Biochemist: The target is a DUF427 domain-containing protein from Devosiaceae, with this sequence: MAQQQCLDKDIKIRPAEGRVHVFFDDAEIISSTRALELDEEGCPLRLYIPLEDIRPDLLLDSDTKTTCPYKGEANYFNLRSATATAEDAAWYYPEPCPLVEDIRHHVAFYGDRVRFERSEI

The starting minibinder is: QTELERLMARARRLRARSRPLQALIDAAEAAQGKGNPRARALEAQDAPILEQKLVVRARIMEIMERQQGHPIPQ

Modelled complex:
């Protein structure tokens, strides 16, 4: 087994302001007031949604795994609605590196697979 | 494998060299505003280290993505 390595990088995590809405196949599938913003040097802003704010039937386990030198091992989900499925559309870090501990129990989505909207609370 | 380990060790060393300079830059900007002459001088000292950090970072990501056969997600 490859040994996990945790390098440092300028990554900041903070609560997202307001309500985050996630749309898949033209339907709102997630509404969360507890999303996190991950601000990683050299990368676009990434939203992380608490797993408990996501209906379990939307997320199918995938066998895909990757290792990030800054965040640790990522597991993936396929996203499934009544009308569509998107392979490996979401990921999470079950055992995140210390630098990004706060993304534990949160799920991120590729921005070309879902559409995000923000609204004020 | 061995190349990846050497690159990771180099990444750690470059960070250790750059961190004190970054702290001094932050302090100078807190005291005298962004882009003041002291901060600019410190940035010039850090610039070649930052260049090497970015090259090493890109190489690490390239090797790991190739070995895994999959992009590494944010």
């Amino acid at each position: 087994m490859a040994q996990q390595q945790c390098l440092d990088k300028d990554i900041k995590i903070r609560p997202a302001e307001g309500r985050v809405h996630v749309f898949f196949d033209d339907a709102e599938i997630i509404s969360s007031t507890r999303a996190l913003e991950l601000d990683e040097e050299g990368c676009p802003l990434r939203l992380y949604i608490p797993l408990e704010d996501i209906r379990p039937d939307l997320l199918l386990d995938s066998d895909t795994k990757t290792t990030c030198p800054y965040k640790g091992e990522a597991n993936y989900f396929n996203l499934r609605s009544a009308t569509a499925t998107a392979e490996d559309a979401a990921w999470y870090y079950p055992e995140p590196c210390p630098l990004v501990e706060d993304i534990r129990h949160h799920v991120a989505f590729y921005g070309d697979r879902v559409r995000f909207e923000r609204s004020e609370i | 494998q061995t190349e990846l380990e050497r690159l990771m060790a180099r990444a750690r060393r470059l960070r250790a060299r750059s961190r004190p300079l970054q702290a001094l830059i932050d302090a100078a900007e807190a005291a005298q505003g962004k882009g003041n002459p002291r901060a600019r001088a410190l940035e010039a000292q850090d610039a070649p280290i930052l260049e090497q950090k970015l090259v090493v970072r890109a190489r690490i990501m390239e090797i790991m993505e190739r070995q895994q056969g999959h992009p590494i997600p944010q």

All structures and binding effects here come from computation rather than measurement. What happens with arginine in place of both Met8 and Gln74 in the binder?

Structural biologist: That variant is a far poorer predicted binder, with no reliable placement on the target. Originally, Met8 in the first helix touches target Gln5 and Leu7, while the terminal Gln74 hydrogen-bonds to target Arg46. Arginine there might repel Arg46, but either replacement could be responsible.

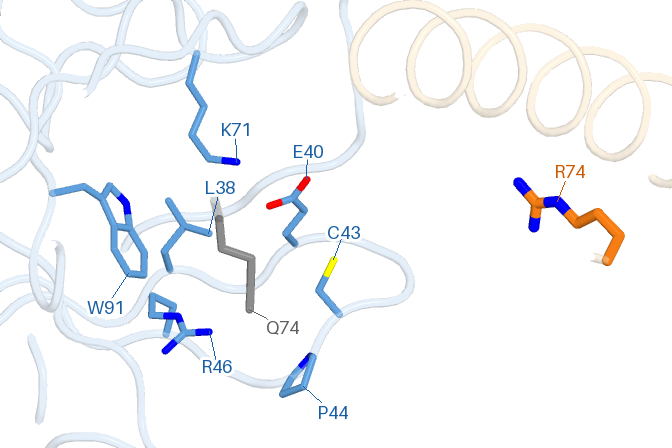
Arginine (orange) in place of Gln74 (gray), overlaid on the earlier pose near target Glu40 and Arg46 (blue). Throughout, dashed lines are the polar contacts of just the one model drawn; the text follows the consensus of the predictions, so the two can differ.

Biochemist: What about valine in place of Ile60 and glutamate in place of Gln74?

Structural biologist: The pair is computed to be very unfavorable. Ile60, in the second helix, only grazes target Leu7 and Pro69. Glutamate cannot donate Gln74's hydrogen bond to the target's Pro44 backbone, which may matter, although the new contacts are uncertain.

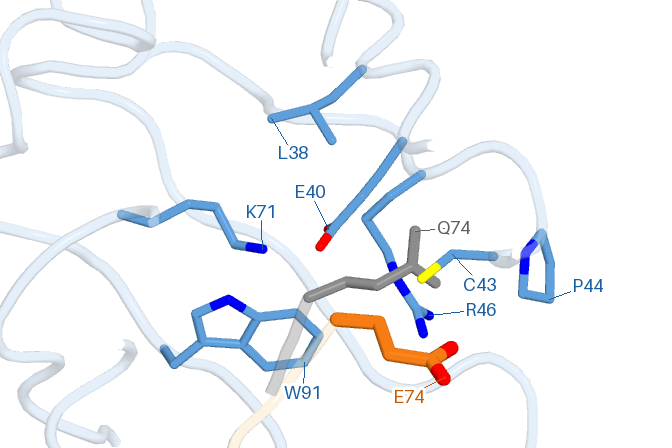
Glutamate in place of Gln74, near target Glu40, Pro44 and Arg46.

Biochemist: And isoleucine in place of both Met8 and Met61?

Structural biologist: Predicted binding is essentially unchanged, so the start remains the best design so far. Ile8 still meets target Gln5 and Leu7, and Ile61 in the second helix still meets target Pro69, suggesting that another hydrophobic side chain can serve. Binder Arg12 adds a hydrogen bond to Gln5's backbone, without evident benefit.

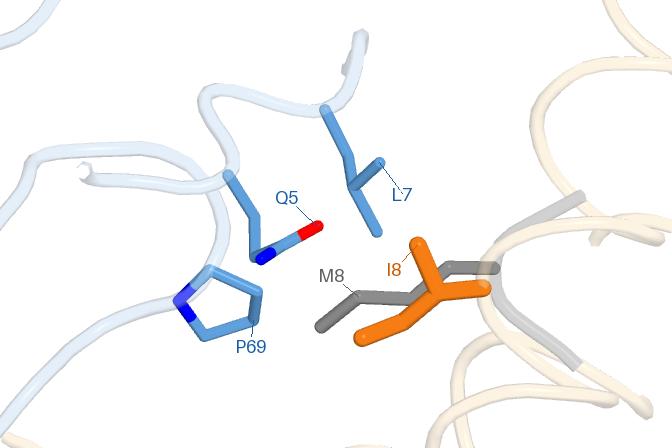
Isoleucine in place of Met8, near target Gln5, Leu7 and Pro69.

Biochemist: How about valine in place of Ile60 with threonine in place of Gln68?

Structural biologist: This is a much poorer predicted binder, with no dependable pose. Gln68, late in the second helix, hydrogen-bonds to the target's Thr67 backbone. Threonine may be too short to reach it.

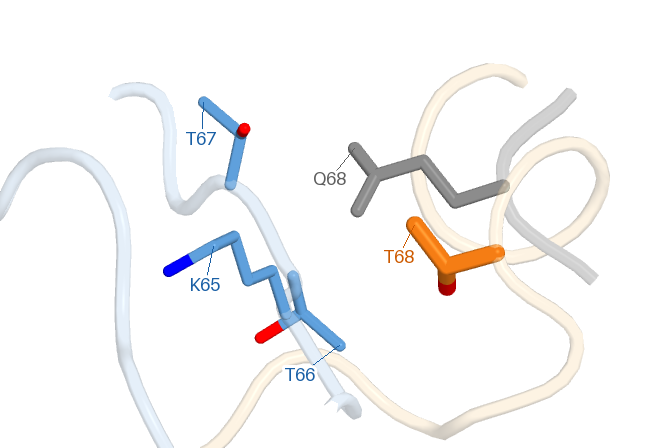
Threonine in place of Gln68, near target Thr66 and Thr67.

Biochemist: Leucine in place of His70 and isoleucine in place of Pro71?

Structural biologist: Together they are computed to be strongly unfavorable. In the binder's terminal loop, His70 rests against target Thr64, Thr66 and Tyr76, while Pro71 brushes the latter two. Losing a polar ring and a rigid proline may unsettle the loop, but the new arrangement is unresolved.

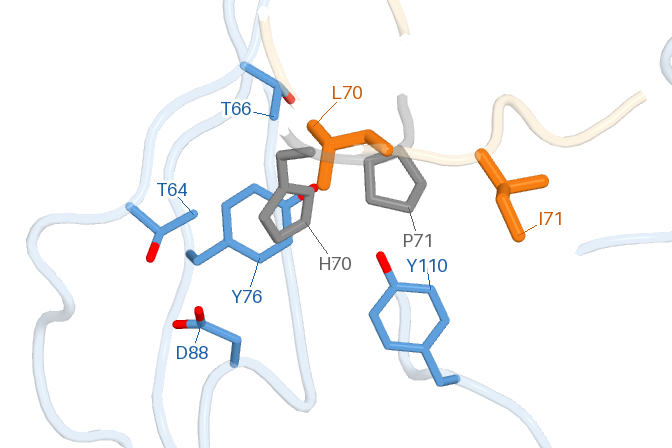
Leucine and isoleucine in place of His70 and Pro71, overlaid on the earlier pose near target Thr66 and Tyr76.

Biochemist: What of arginine in place of Met64 and isoleucine in place of His70?

Structural biologist: A far poorer predicted binder results, without a clear pose. Met64, in the second helix, lies against target Thr67 and Pro69. A charge may suit that patch badly, though His70's ring is also gone.

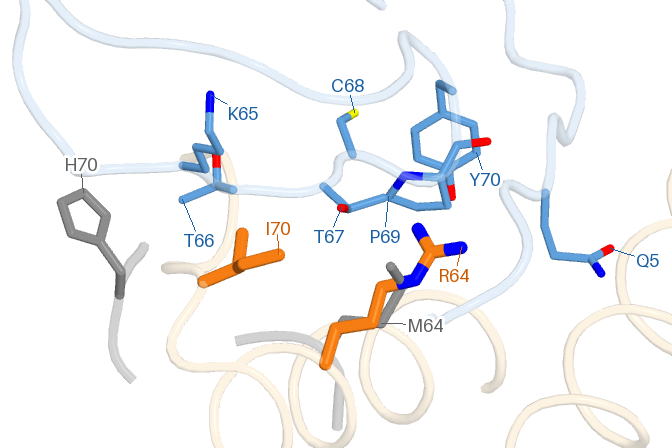
Arginine and isoleucine in place of Met64 and His70, overlaid on the earlier pose near target Thr66, Thr67 and Pro69.

Biochemist: And serine in place of Met64 with asparagine in place of His70?

Structural biologist: That too is computed to be highly unfavorable. Its contacts are uncertain, but these smaller polar side chains probably cover less of the target's threonines and Pro69.

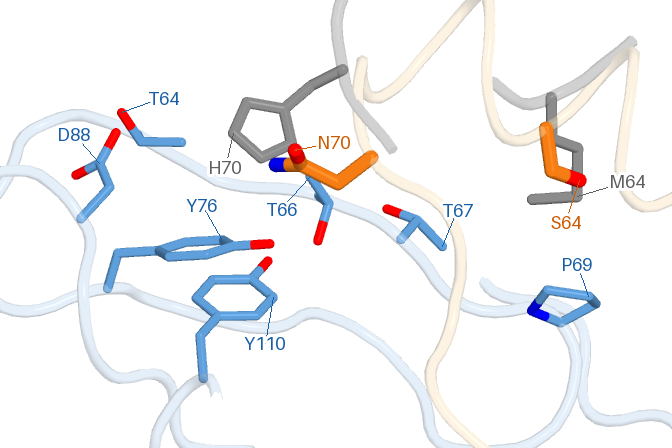
Serine and asparagine in place of Met64 and His70, overlaid on the earlier pose near target Thr66, Pro69 and Tyr76.

Biochemist: How does glycine in place of Arg12 fare with valine in place of Ile60?

Structural biologist: The variant is a much poorer predicted binder and cannot be placed reliably. Arg12 hydrogen-bonds to target Gln5 and leans on Leu7. Glycine removes that side chain and may loosen the first helix.

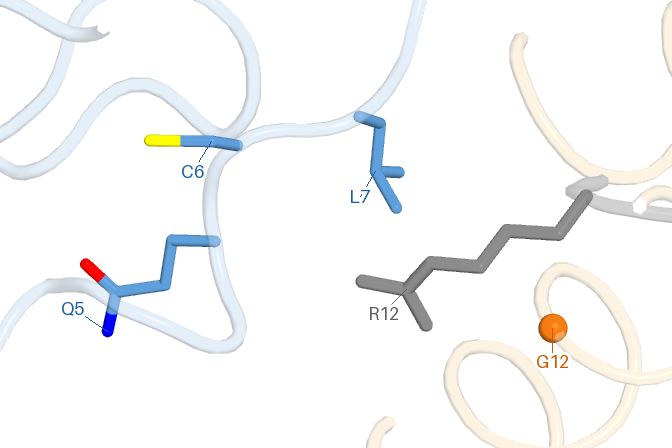
Glycine in place of Arg12, near target Gln5 and Leu7.

Biochemist: Suppose valine in place of Ile60 comes with alanine in place of Pro73?

Structural biologist: That is computed to be very unfavorable, leaving the pose uncertain. The loop's Pro73 sits against target Tyr76 and Trp91, and alanine offers those aromatic rings less surface. Still, every variant containing Val60 fares badly, so it may contribute.

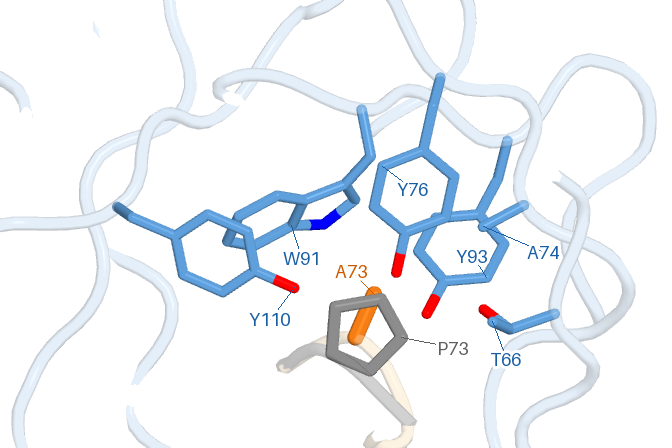
Alanine in place of Pro73, near target Tyr76, Trp91 and Tyr93.

Biochemist: Serine in place of Gln68 and glutamine in place of Ile72?

Structural biologist: They make a far poorer predicted binder, with no trustworthy structure. The loop's Ile72 contacts target Thr67 and Cys68. Glutamine may weaken that packing, while serine may fall short of Thr67's backbone.

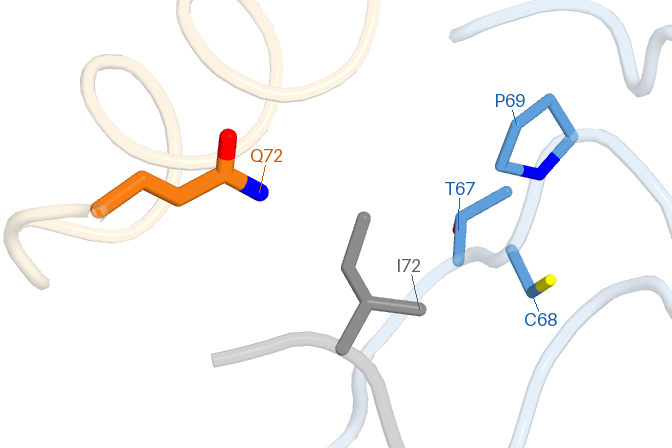
Glutamine in place of Ile72, overlaid on the earlier pose near target Thr67 and Cys68.

Biochemist: What does tryptophan in place of both Met8 and Arg57 do?

Structural biologist: It is computed to be strongly unfavorable. Arg57, in the second helix, touches target Tyr70 and forms a salt bridge with Glu41, but lies near the target's positive Lys9. The tryptophans may be too bulky, though no reliable pose shows this.

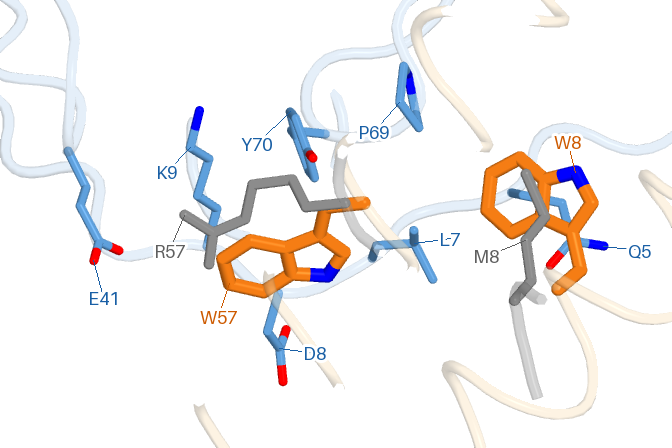
Tryptophan in place of Met8 and Arg57, near target Leu7, Lys9, Glu41 and Tyr70.

Biochemist: And leucine in place of Gln68 with alanine in place of Pro73?

Structural biologist: This is a much poorer predicted binder, its placement unclear. Leucine's side chain cannot hydrogen-bond to target Thr67, and alanine lacks proline's ring. Either loss could matter.

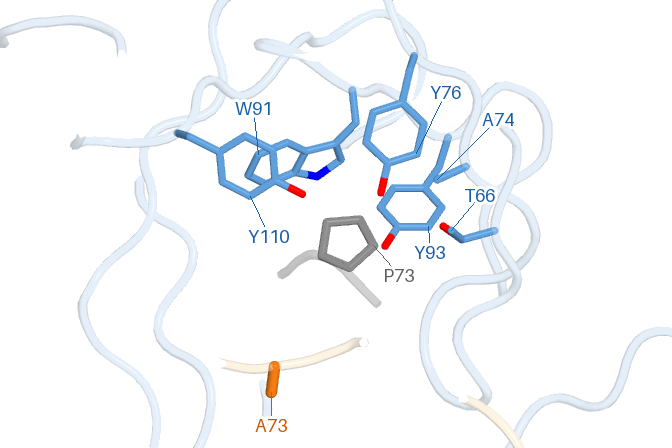
Alanine in place of Pro73, overlaid on the earlier pose near target Tyr76 and Trp91.

Biochemist: How about histidine in place of Arg15 and threonine in place of Ile72?

Structural biologist: The combination is computed to be highly unfavorable, with unresolved contacts. Histidine probably forfeits Arg15's salt bridge from the first helix to target Asp8, and threonine offers target Cys68 less hydrophobic surface.

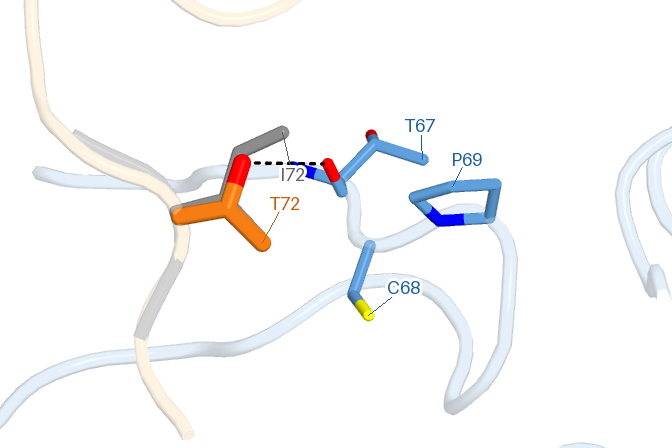
Threonine in place of Ile72, near target Thr67 and Cys68.

Biochemist: What about phenylalanine in place of Met8 and asparagine in place of Arg57?

Structural biologist: That is a far better predicted binder and becomes the best design so far. Phe8 keeps the contacts with target Gln5 and Leu7. Asn57 gives up the Glu41 salt bridge but hydrogen-bonds to target Tyr70 and puts no positive charge beside Lys9. Binder Lys53 gains a salt bridge with target Asp8, while binder Leu54 and Met61 gain contacts with Glu41 and Tyr70, respectively. Charge relief may help, but tryptophan also removes that charge, so fit presumably matters too. Neither replacement can be credited alone.

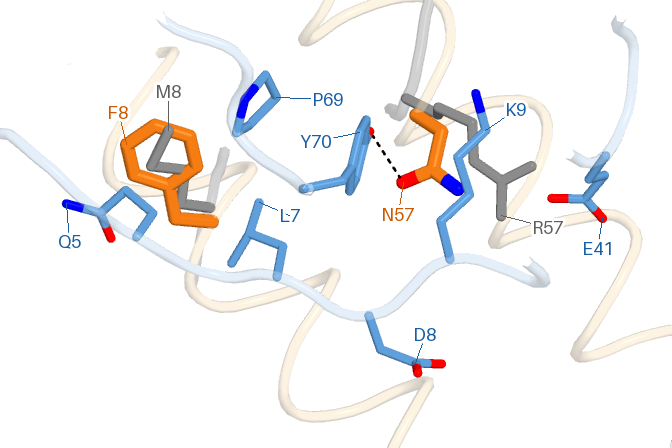
Phenylalanine and asparagine in place of Met8 and Arg57, near target Leu7, Lys9 and Tyr70.

Biochemist: From that design, what happens with serine in place of Asn36 and histidine in place of Asn57?

Structural biologist: The pair is computed to be favorable, and both carry forward alongside Phe8. Loop position 36 has no persistent target contact before or after. His57 keeps the hydrogen bond to target Tyr70 and also meets Lys9, a plausible but unisolated benefit. Phe8 shifts from target Gln5 to Pro69, and binder Arg12 loses its Gln5 hydrogen bond. Binder Arg15 and Lys53 gain salt bridges with target Asp10, Lys53 leaving Asp8.

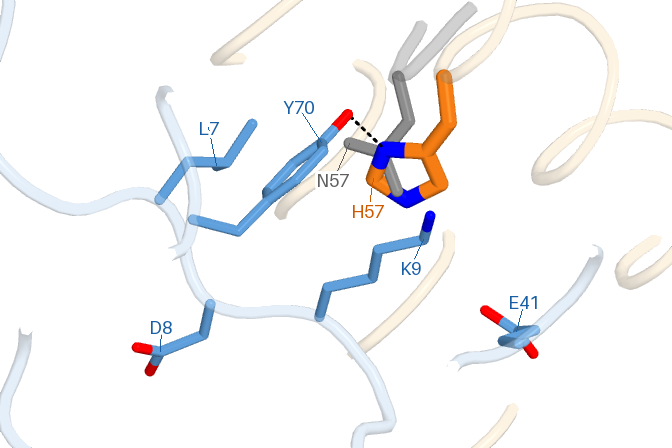
Histidine in place of Asn57, near target Lys9 and Tyr70.

Biochemist: And tyrosine in place of Phe8 with aspartate in place of Gln74?

Structural biologist: It is a poorer predicted binder than the best design so far. Tyr8 keeps target Leu7 but loses Pro69. Asp74 forms a salt bridge with target Arg46, yet loses the Cys43 contact and Pro44 hydrogen bond and sits near the target's negative Glu40. Binder Pro73 also loses target Ala74. These costs apparently outweigh the salt bridge.

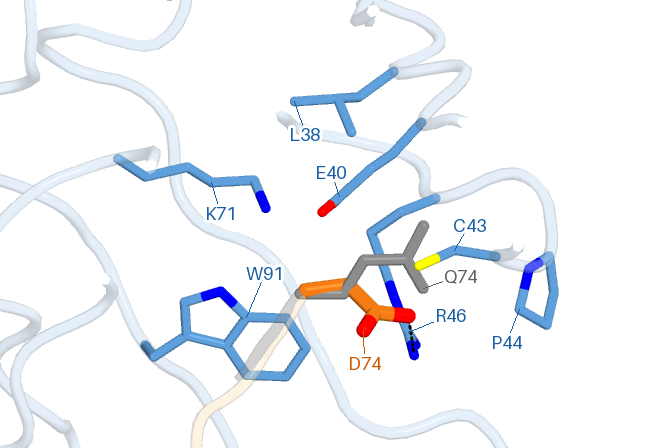
Aspartate in place of Gln74, near target Glu40, Pro44 and Arg46.

Biochemist: Leucine in place of Phe8 and valine in place of Ile72?

Structural biologist: They are computed to be very unfavorable, and the pose becomes uncertain. Both side chains shrink, perhaps loosening the fit against target Leu7 and Pro69, and against Thr67 and Cys68.

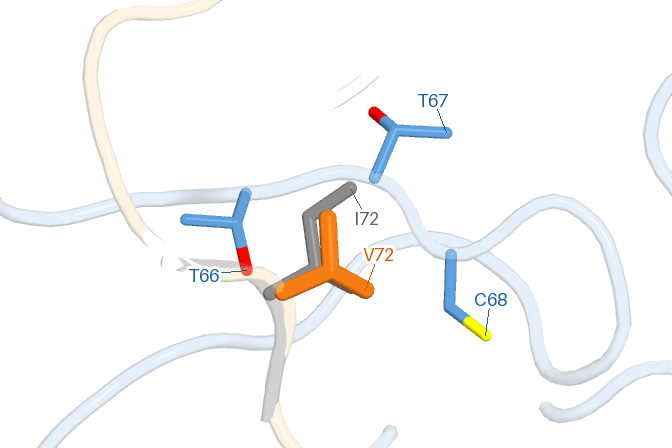
Valine in place of Ile72, near target Thr67 and Cys68.

Biochemist: Which design comes out best overall?

Structural biologist: The one carrying Phe8, Ser36 and His57, a far better predicted binder than the start, with a confidently modelled interface: QTELERLFARARRLRARSRPLQALIDAAEAAQGKGSPRARALEAQDAPILEQKLVVHARIMEIMERQQGHPIPQ

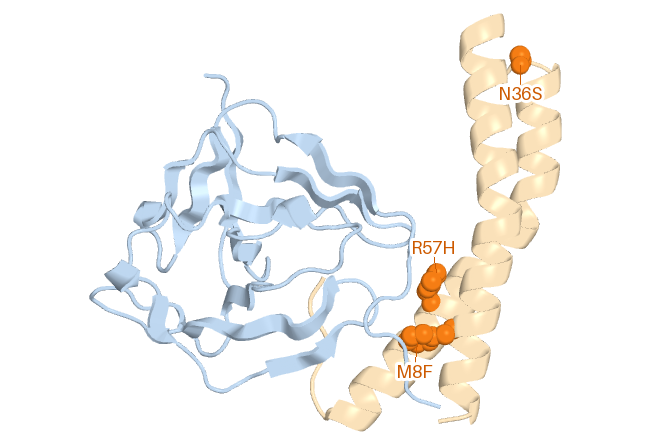
The final complex, with the target pale blue, the binder pale orange and side chains differing from the start as orange spheres.

Biochemist: What does this target want from a binder?

Structural biologist: The predictions favor hydrophobic cover for target Leu7 and Pro69, supplied by binder Phe8, Ile60, Met61 and Met64. At binder position 57, they favor a moderately sized hydrogen-bonding side chain, such as histidine, beside target Lys9 and Tyr70. Positive charge suits binder Arg15, Arg19 and Lys53, which pair with target Asp10.

They also favor keeping the binder's far end intact: Gln68 bonding to target Thr67, His70's ring against target Thr66 and Tyr76, hydrophobic Ile72 against target Cys68, Pro73 against target Tyr76 and Trp91, and neutral Gln74 bonding to target Pro44 and Arg46.

They disfavor variants with a charged side chain at 74, smaller residues at 60, 72 or 73, or tryptophans at 8 and 57 together. Because the replacements all come in pairs, each single-position preference remains an inference.